A minibinder for the helix and loop face of a putative acetyltransferase

The target is a putative colanic acid biosynthesis acetyltransferase from Bacteroides, and the sequence used here may be only one domain of it. Structures and binding outcomes alike were computed, not measured, so whether any of these designs really binds is unknown.

Target sequence: MGWKRMLLRAFGAKIASTAVVYATARVFQPWLLIMDDYACLADGVDCYNAAPIHIGRNATVSQRAFLCTAGHNIMDPHHHQIDAPIVIEEQAWVCAEAFVIQGVTVGQGAVCAARAVVIKDVEPWTVVGGNPAKFIKERMLINVSGGGGG
Starting design: MSAERLEEELFARVAAVHRSAKTTYEFLDGAEREAKLAHREGLTEAEIESVLRRASRLHRRMGFPR

The starting design is a 66-residue helical protein that meets the target mainly through its second and third helices. Helix 2 lies against two parts of the target. Near its start, Thr24 sat on target Phe28, and Tyr25 sat among target Arg26, Val27, Phe28 and Tyr48, with a hydrogen bond to Asp46. Further along, Phe27, Leu28 and Ala31 met target Phe11, Glu32 formed a salt bridge with target Lys4, and Ala35, Lys36 and His39 lined target Trp3. Helix 3 ran over the same target helix: Glu49 and Leu52 touched Met6, Arg53 lay on Ala10, and Ser56 met Phe11. Arg60 covered target Trp31, and Arg66, at the binder's tail, reached Tyr48. The surface is therefore largely greasy and aromatic, with basic residues (Lys4, Arg9, Arg26) and the acidic Asp46 mixed in.

1. The first design combined L28M, E45D, E49Q and S56G. Leu28 had rested on target Phe11 and Pro30, Glu49 on Met6 and Ser56 on Phe11, while Glu45 only grazed Met1 and Trp3. The design was predicted to bind more weakly than the starting design, which remained the working design. Met28 kept its old contacts and added Leu7 and Leu8, and Gln49 still met Met6, but Gly56 made only slight contact with Phe11. Glycine has no side chain to offer there, which may have contributed, though four mutations changed together.

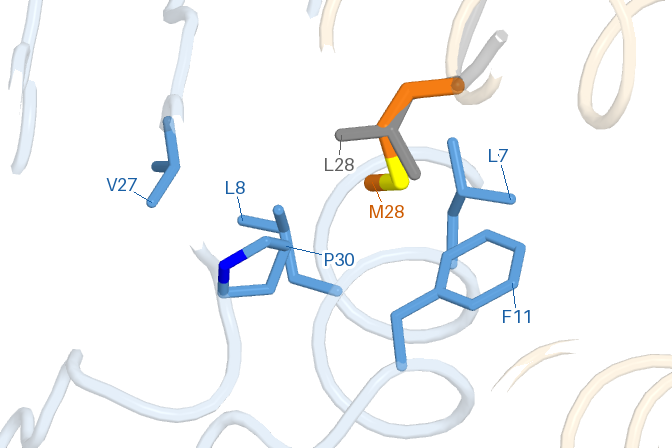
Close-up of L28M, with the old side chain in gray, the new one in orange and target Leu7, Leu8, Phe11, Val27 and Pro30 in blue. These views use one predicted model apiece and draw its polar contacts as dashes; the text follows the consensus of the predictions, so the two can differ.

2. Next came Y25F, I48V, E49W and R61F. Tyr25 had the broad contacts and the Asp46 hydrogen bond described above; Ile48 touched target Trp3, Glu49 touched Met6, and Arg61 had no lasting contact. Predicted affinity decreased sharply, and the working design was kept. Phe25 held on to Arg26 and Phe28 but lost Val27, Tyr48 and the bond to Asp46. Phenylalanine lacks tyrosine's hydroxyl, so an unpaired Asp46 is a plausible part of the cost, although the other three mutations may share it.

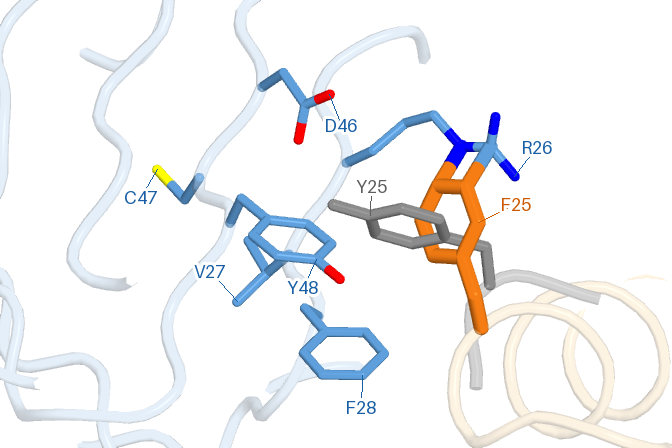
Close-up of Y25F, with target Arg26, Val27, Phe28, Asp46, Cys47 and Tyr48.

3. A single mutation followed, F27G, on helix 2, where Phe27 had packed against target Phe11. This design came out behind in the prediction, and the working design did not change. Gly27 made no steady contact with the target, and a new touch from the binder's His18 to Phe11 did not make up for it. Because nothing else was altered, the loss belongs to this position, probably because an aromatic side chain was removed from an aromatic neighbor.

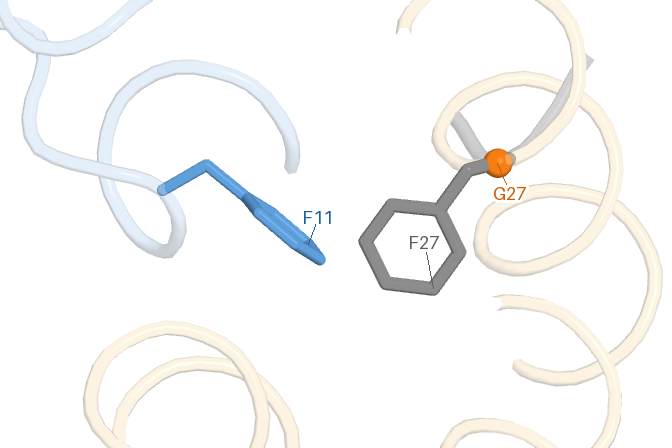
Close-up of F27G beside target Phe11.

4. A35L enlarged a small helix 2 residue that had lain against target Trp3. The predicted effect was close to neutral, and the mutation was not carried forward. Leu35 kept Trp3 and added Leu7, while Ala31 let go of Phe11 and Arg53 lost a hydrogen bond to the backbone of Arg9. The extra greasy contact may simply have been offset by these losses.

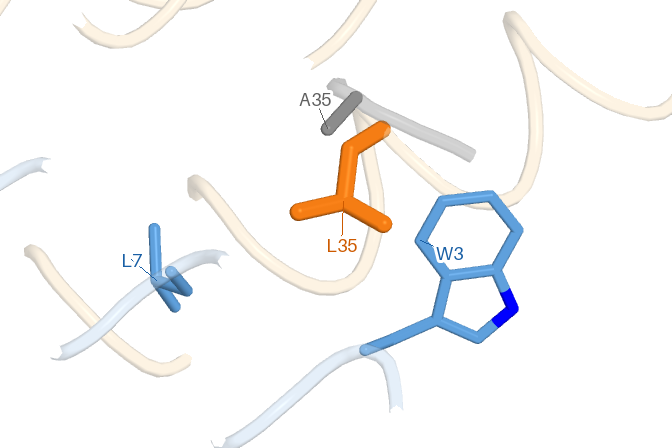
Close-up of A35L, with target Trp3 and Leu7.

5. D29P and K36A both fell on helix 2. Asp29 had made only slight contact with target Lys4, and Lys36 had lain along Trp3. The predicted effect was strongly negative, and the working design stood. Pro29 touched nothing, Ala36 scarcely reached Trp3, and Tyr25 lost Val27. Proline fits poorly within a helix, so D29P may have disturbed the segment that carries much of the interface, but the shortened side chain at 36 cannot be ruled out as a cause.

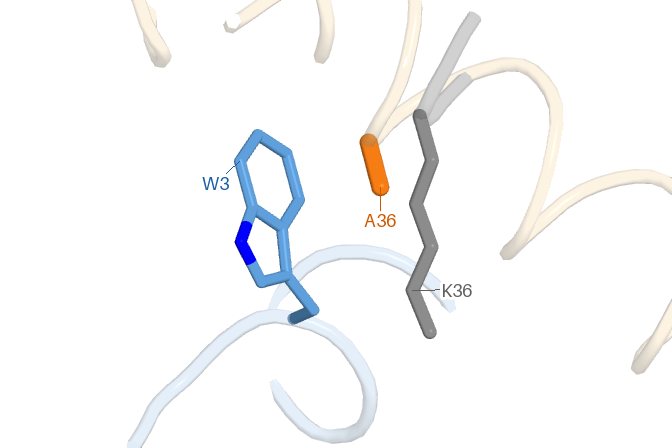
Close-up of K36A, with target Trp3.

6. Y25L, L52A, S56L and R61N were then made together. Tyr25 had its Asp46 bond and its aromatic surroundings, Leu52 sat on target Met6 and Ala10, Ser56 met Phe11, and Arg61 was free of the target. The design was predicted to bind far more weakly, and none of its mutations was retained. The model gave no placement reliable enough to read new contacts from, so the interface cannot say which mutation mattered. Leucine cannot replace tyrosine's hydroxyl, and alanine is smaller than leucine, so either loss could have contributed.

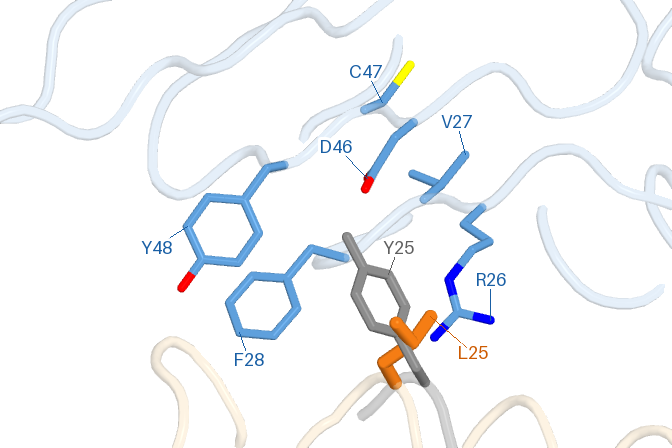
Close-up of Y25L, with target Arg26, Val27, Phe28, Asp46, Cys47 and Tyr48.

7. E32L and E49V each exchanged an acid for a greasy residue. Glu32 had paired with target Lys4 and touched Leu7; Glu49 had met Met6. This design came out ahead in the prediction, and both mutations entered the working design. Leu32 gave up the salt bridge but lay on Trp3 and Leu7, and Val49 stayed on Met6. Elsewhere, His59 picked up Phe11. Nonpolar side chains probably suit these nonpolar neighbors better than charged ones, though the pair was not separated.

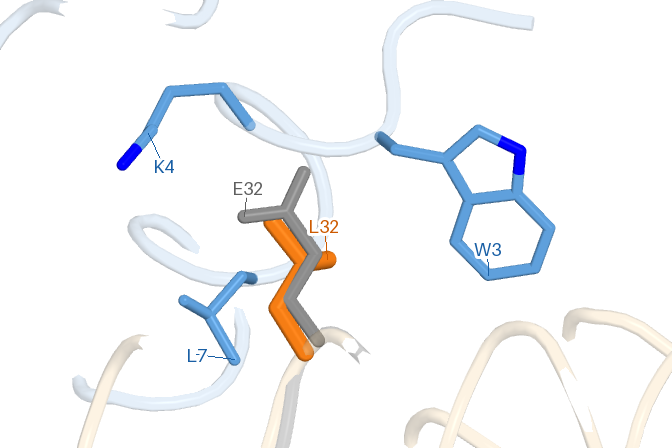
Close-up of E32L, with target Trp3, Lys4 and Leu7.

8. On this new background came L28W, A35M, R53I and S56V. Leu28 had covered target Phe11 and Pro30, Ala35 only brushed Trp3 and Met6, Arg53 sat on Ala10, and Ser56 on Phe11. Predicted affinity decreased, and the working design was left as it was. Trp28 reached Leu7, Phe11, Pro30 and Trp31 and hydrogen-bonded to the backbone of Val27 and Phe28, and Met35 also gained contact. Ile53, however, barely met Ala10, and His59 and Arg60 came away from Trp31. The larger residues may have cost more at those neighbors than they gained, but the contacts do not settle it.

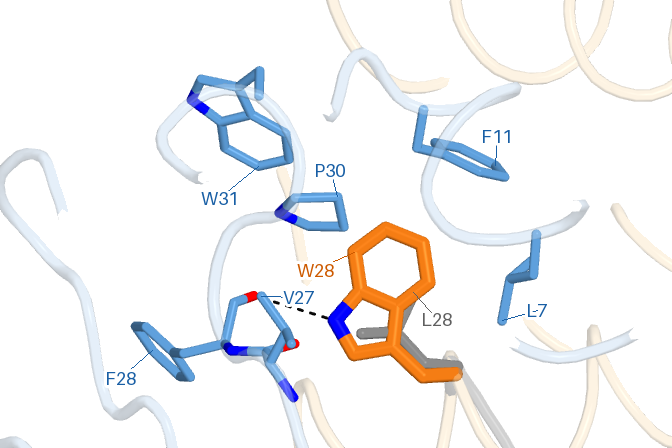
Close-up of L28W, with target Leu7, Phe11, Val27, Phe28, Pro30 and Trp31.

9. R53M was tested alone. Arg53 had lain on target Ala10, near the like-charged Arg9. The design was predicted to bind more weakly, so arginine stayed. Met53 rested on Ala10 just as arginine had, and removing a positive charge near Arg9 did not help. The contacts offer no explanation for this loss.

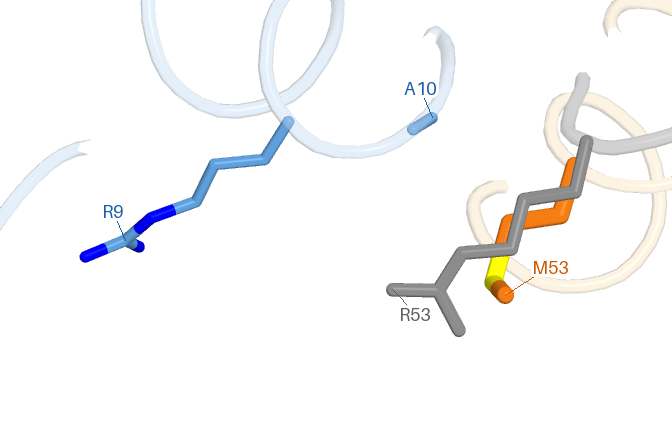
Close-up of R53M, with target Arg9 and Ala10.

10. L52E and R60M were both on helix 3. Leu52 had been set against target Leu7, Ala10 and Phe11, and Arg60 against Trp31. Predicted affinity fell a long way, and the working design was unchanged. Glu52 kept only Leu7, while Met60 still covered Trp31. A charged side chain is a poor match for such a greasy pocket, which makes L52E the likelier culprit, though the two were not tested apart.

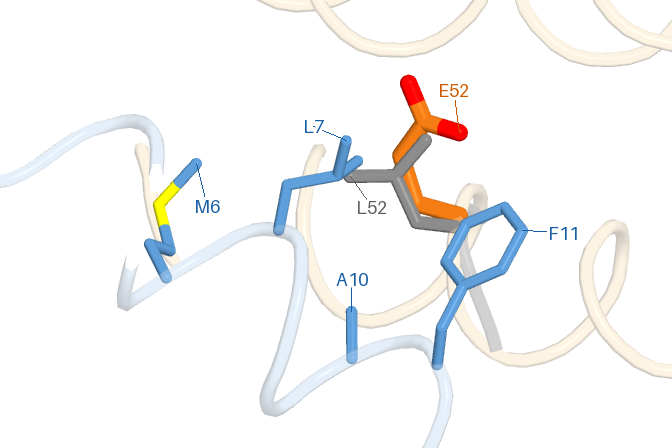
Close-up of L52E, with target Met6, Leu7, Ala10 and Phe11.

11. L28A, L52Y, A55N and H59Y came as a set. Leu28 had touched target Phe11 and Pro30, Leu52 the Leu7, Ala10 and Phe11 cluster, and His59 Phe11 and Trp31; Ala55 had no steady contact. The design fell far behind in the prediction, and nothing was carried forward. Ala28 lost both partners, and Tyr52 lost Ala10, whereas Tyr59 added Pro30. The small alanine at 28 and the bulkier, more polar tyrosine at 52 are both reasonable suspects.

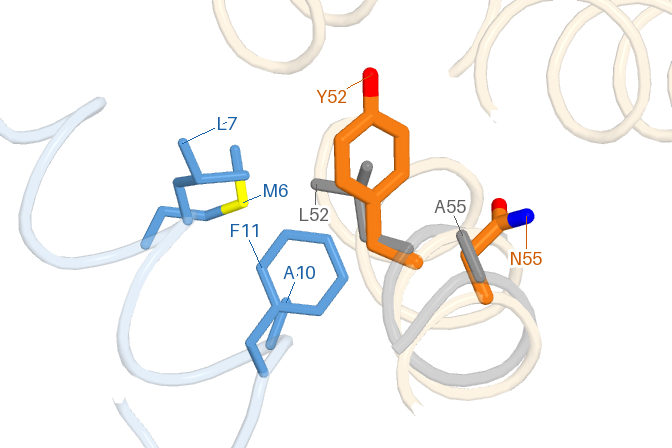
Close-up of L52Y and A55N, with target Met6, Leu7, Ala10 and Phe11.

12. T24S was a lone mutation at the start of helix 2, where Thr24 had packed on target Phe28. Here the predicted effect was positive, and serine joined the working design. Ser24 stayed on Phe28 and its side chain formed a hydrogen bond to that residue's backbone, while Tyr25 lost some packing on Asp46. The new bond is the likely reason, helped perhaps by serine's smaller size.

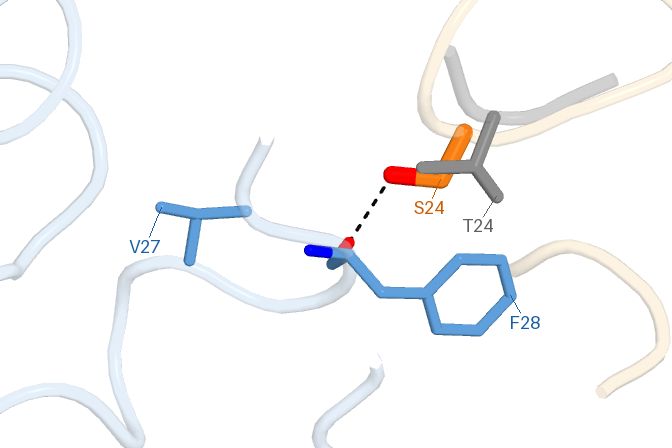
Close-up of T24S, with target Val27 and Phe28.

13. A21S and R66P paired a loop residue that touched nothing with the binder's last residue. Arg66 had by now settled on target Phe28, Ala50 and Gln81, with a salt bridge to Asp83. The prediction showed essentially no change, and the working design was retained. Ser21 remained clear of the target, and Pro66 packed only on Tyr48. Losing the salt bridge apparently cost little, perhaps because proline's nonpolar surface suited Tyr48.

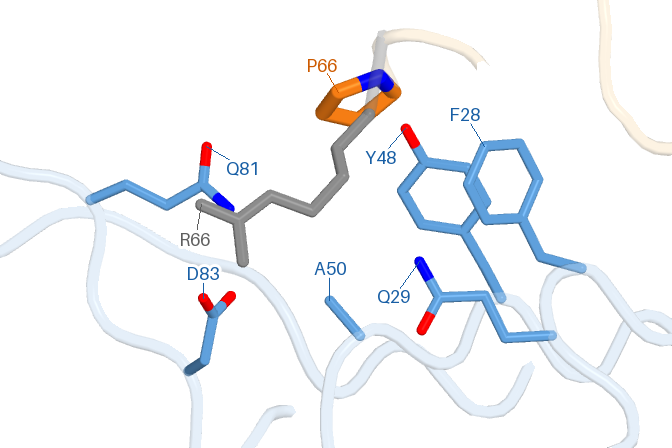
Close-up of R66P, with target Phe28, Gln29, Tyr48, Ala50, Gln81 and Asp83.

14. V14L altered helix 1, where Val14 had no contact with the target. Predicted binding was about level with the working design, which was not updated. Leu14 also stayed clear of the target, and the only shift was Ala35 settling on Trp3. A change between two nonpolar residues away from the interface would be expected to matter little.

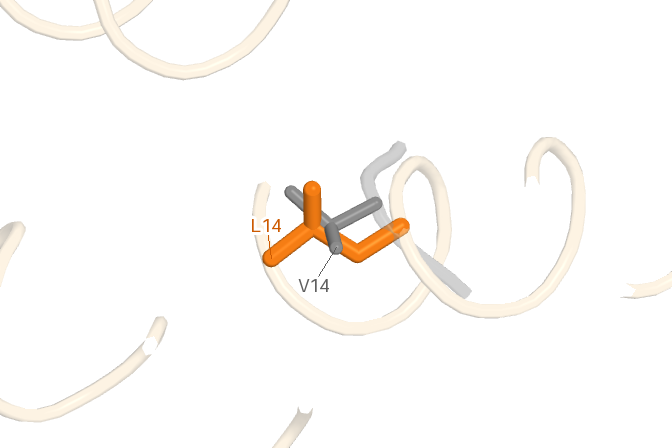
Close-up of V14L, with no target residue close enough to be drawn.

15. A15L, H18R, G63P and R66P were combined. Ala15, His18 and Gly63 had no steady contact, and Arg66 held target Phe28, Ala50, Gln81 and Asp83. This design was predicted to bind more tightly, and all four mutations were adopted. Leu15 and Arg18 still touched nothing. Pro63 lay on Trp31, and Pro66 packed on Tyr48, Ala50, Ala70 and Gln81, with its backbone hydrogen-bonded to Tyr48. The nonpolar contact at Trp31 may have helped, but the credit cannot be divided among the four.

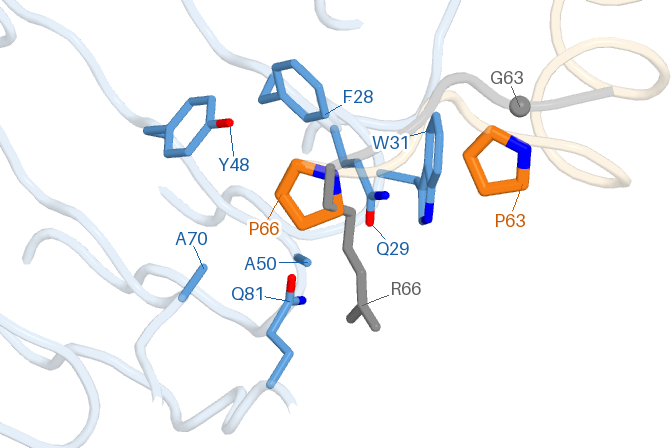
Close-up of R66P and G63P, with target Phe28, Gln29, Trp31, Tyr48, Ala50, Ala70 and Gln81.

16. S24T, L32E, V49E and P63G put starting residues back at four positions. Ser24 had its bond to the Phe28 backbone, Leu32 lay on target Trp3 and Leu7, Val49 on Met6, and Pro63 on Trp31. The predicted effect was strongly negative, and the working design kept its residues. Thr24 lost the hydrogen bond and Gly63 lost Trp31. Glu32 regained its salt bridge with Lys4 but left Trp3, and Glu49 touched Met6 and Ala10. The salt bridge evidently did not offset the combined losses.

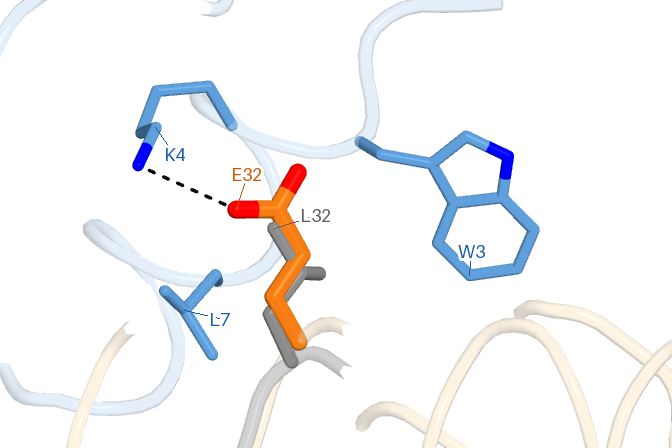
Close-up of L32E, with target Trp3, Lys4 and Leu7.

17. Y25A, L32E, E45D and P66R formed the next design. Tyr25 held its aromatic site and Asp46, Leu32 held Trp3 and Leu7, Glu45 touched target Met1, and Pro66 had its contacts around Tyr48. Predicted affinity dropped steeply, and the mutations were dropped. Ala25 kept only Arg26. Glu32 and Arg66 recovered salt bridges, to Lys4 and Asp83, and Asp45 moved to Met6. Alanine is too small to fill tyrosine's place, a probable contributor among several.

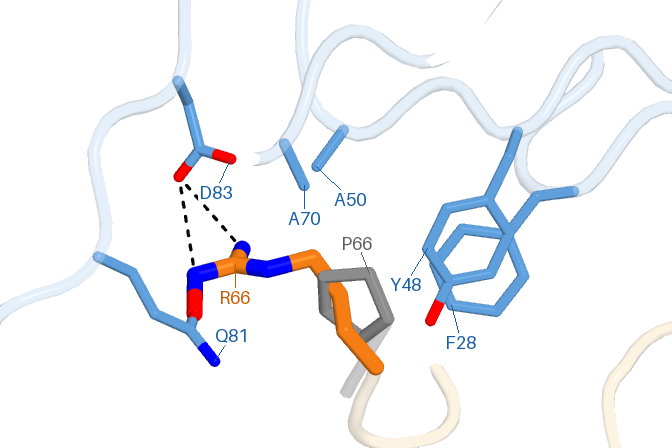
Close-up of P66R, with target Phe28, Tyr48, Ala50, Ala70, Gln81 and Asp83.

18. A55T changed a helix 3 residue that only skimmed target Phe11. The prediction barely moved, and alanine was kept. Thr55 skimmed Phe11 in the same way, while Pro66 lost Ala70. With so little contact before or after, a small effect is unsurprising.

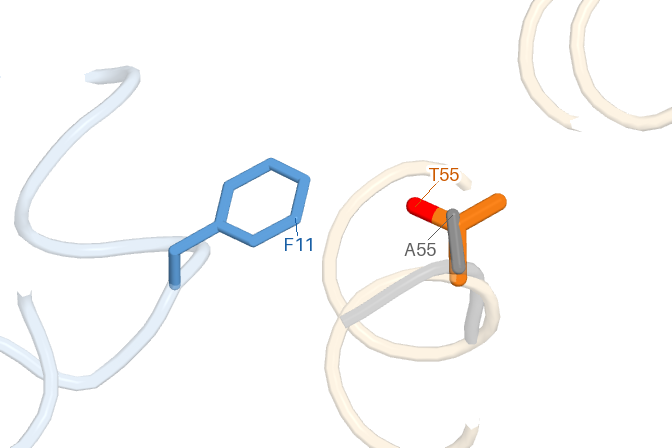
Close-up of A55T, with target Phe11.

The overall best was therefore the working design that emerged from design 15, carrying E32L, E49V, T24S, A15L, H18R, G63P and R66P. It was predicted to bind far more tightly than the starting design.

Final design: MSAERLEEELFARVLAVRRSAKTSYEFLDGALREAKLAHREGLTEAEIVSVLRRASRLHRRMPFPP

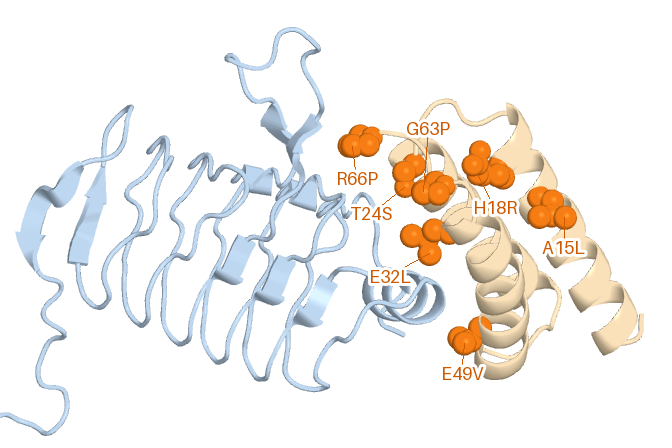
The whole final complex, with the target in pale blue, the binder in pale orange and the side chains that differ from the start as orange spheres.

Taken together, the predictions favor a binder whose second and third helices lay nonpolar side chains along the target's Trp3, Met6, Leu7, Ala10 and Phe11. Position 27 wants an aromatic residue against Phe11, and the single change to glycine supports this directly. Position 52 seems to want leucine: alanine, glutamate and tyrosine all accompanied large predicted losses, though always with other mutations. Leucine at 32 and valine at 49 are favored over glutamate as a pair, even at the price of a salt bridge with Lys4.

At the other end of helix 2, Tyr25 looks valuable because it combines aromatic packing with a hydrogen bond to Asp46. Phenylalanine, leucine and alanine all appeared in much weaker designs, again never alone. Serine at 24, able to bond to the Phe28 backbone, has the clearest support of any gain. Prolines at 63 and 66 suit Trp31 and the Tyr48 region, but their separate worth is unresolved, since R66P with A21S had made no difference.

Arginine at 53 is worth keeping even though the contacts do not show why. Leucine at 28 is the safe choice, as methionine, tryptophan and alanine appeared only in weaker combinations. What the predictions advise against is charge at 52, glycine at 27 and, more tentatively, proline within helix 2. Positions 14, 35 and 55 tolerated the single changes tried, so they offer room to vary but little evident gain.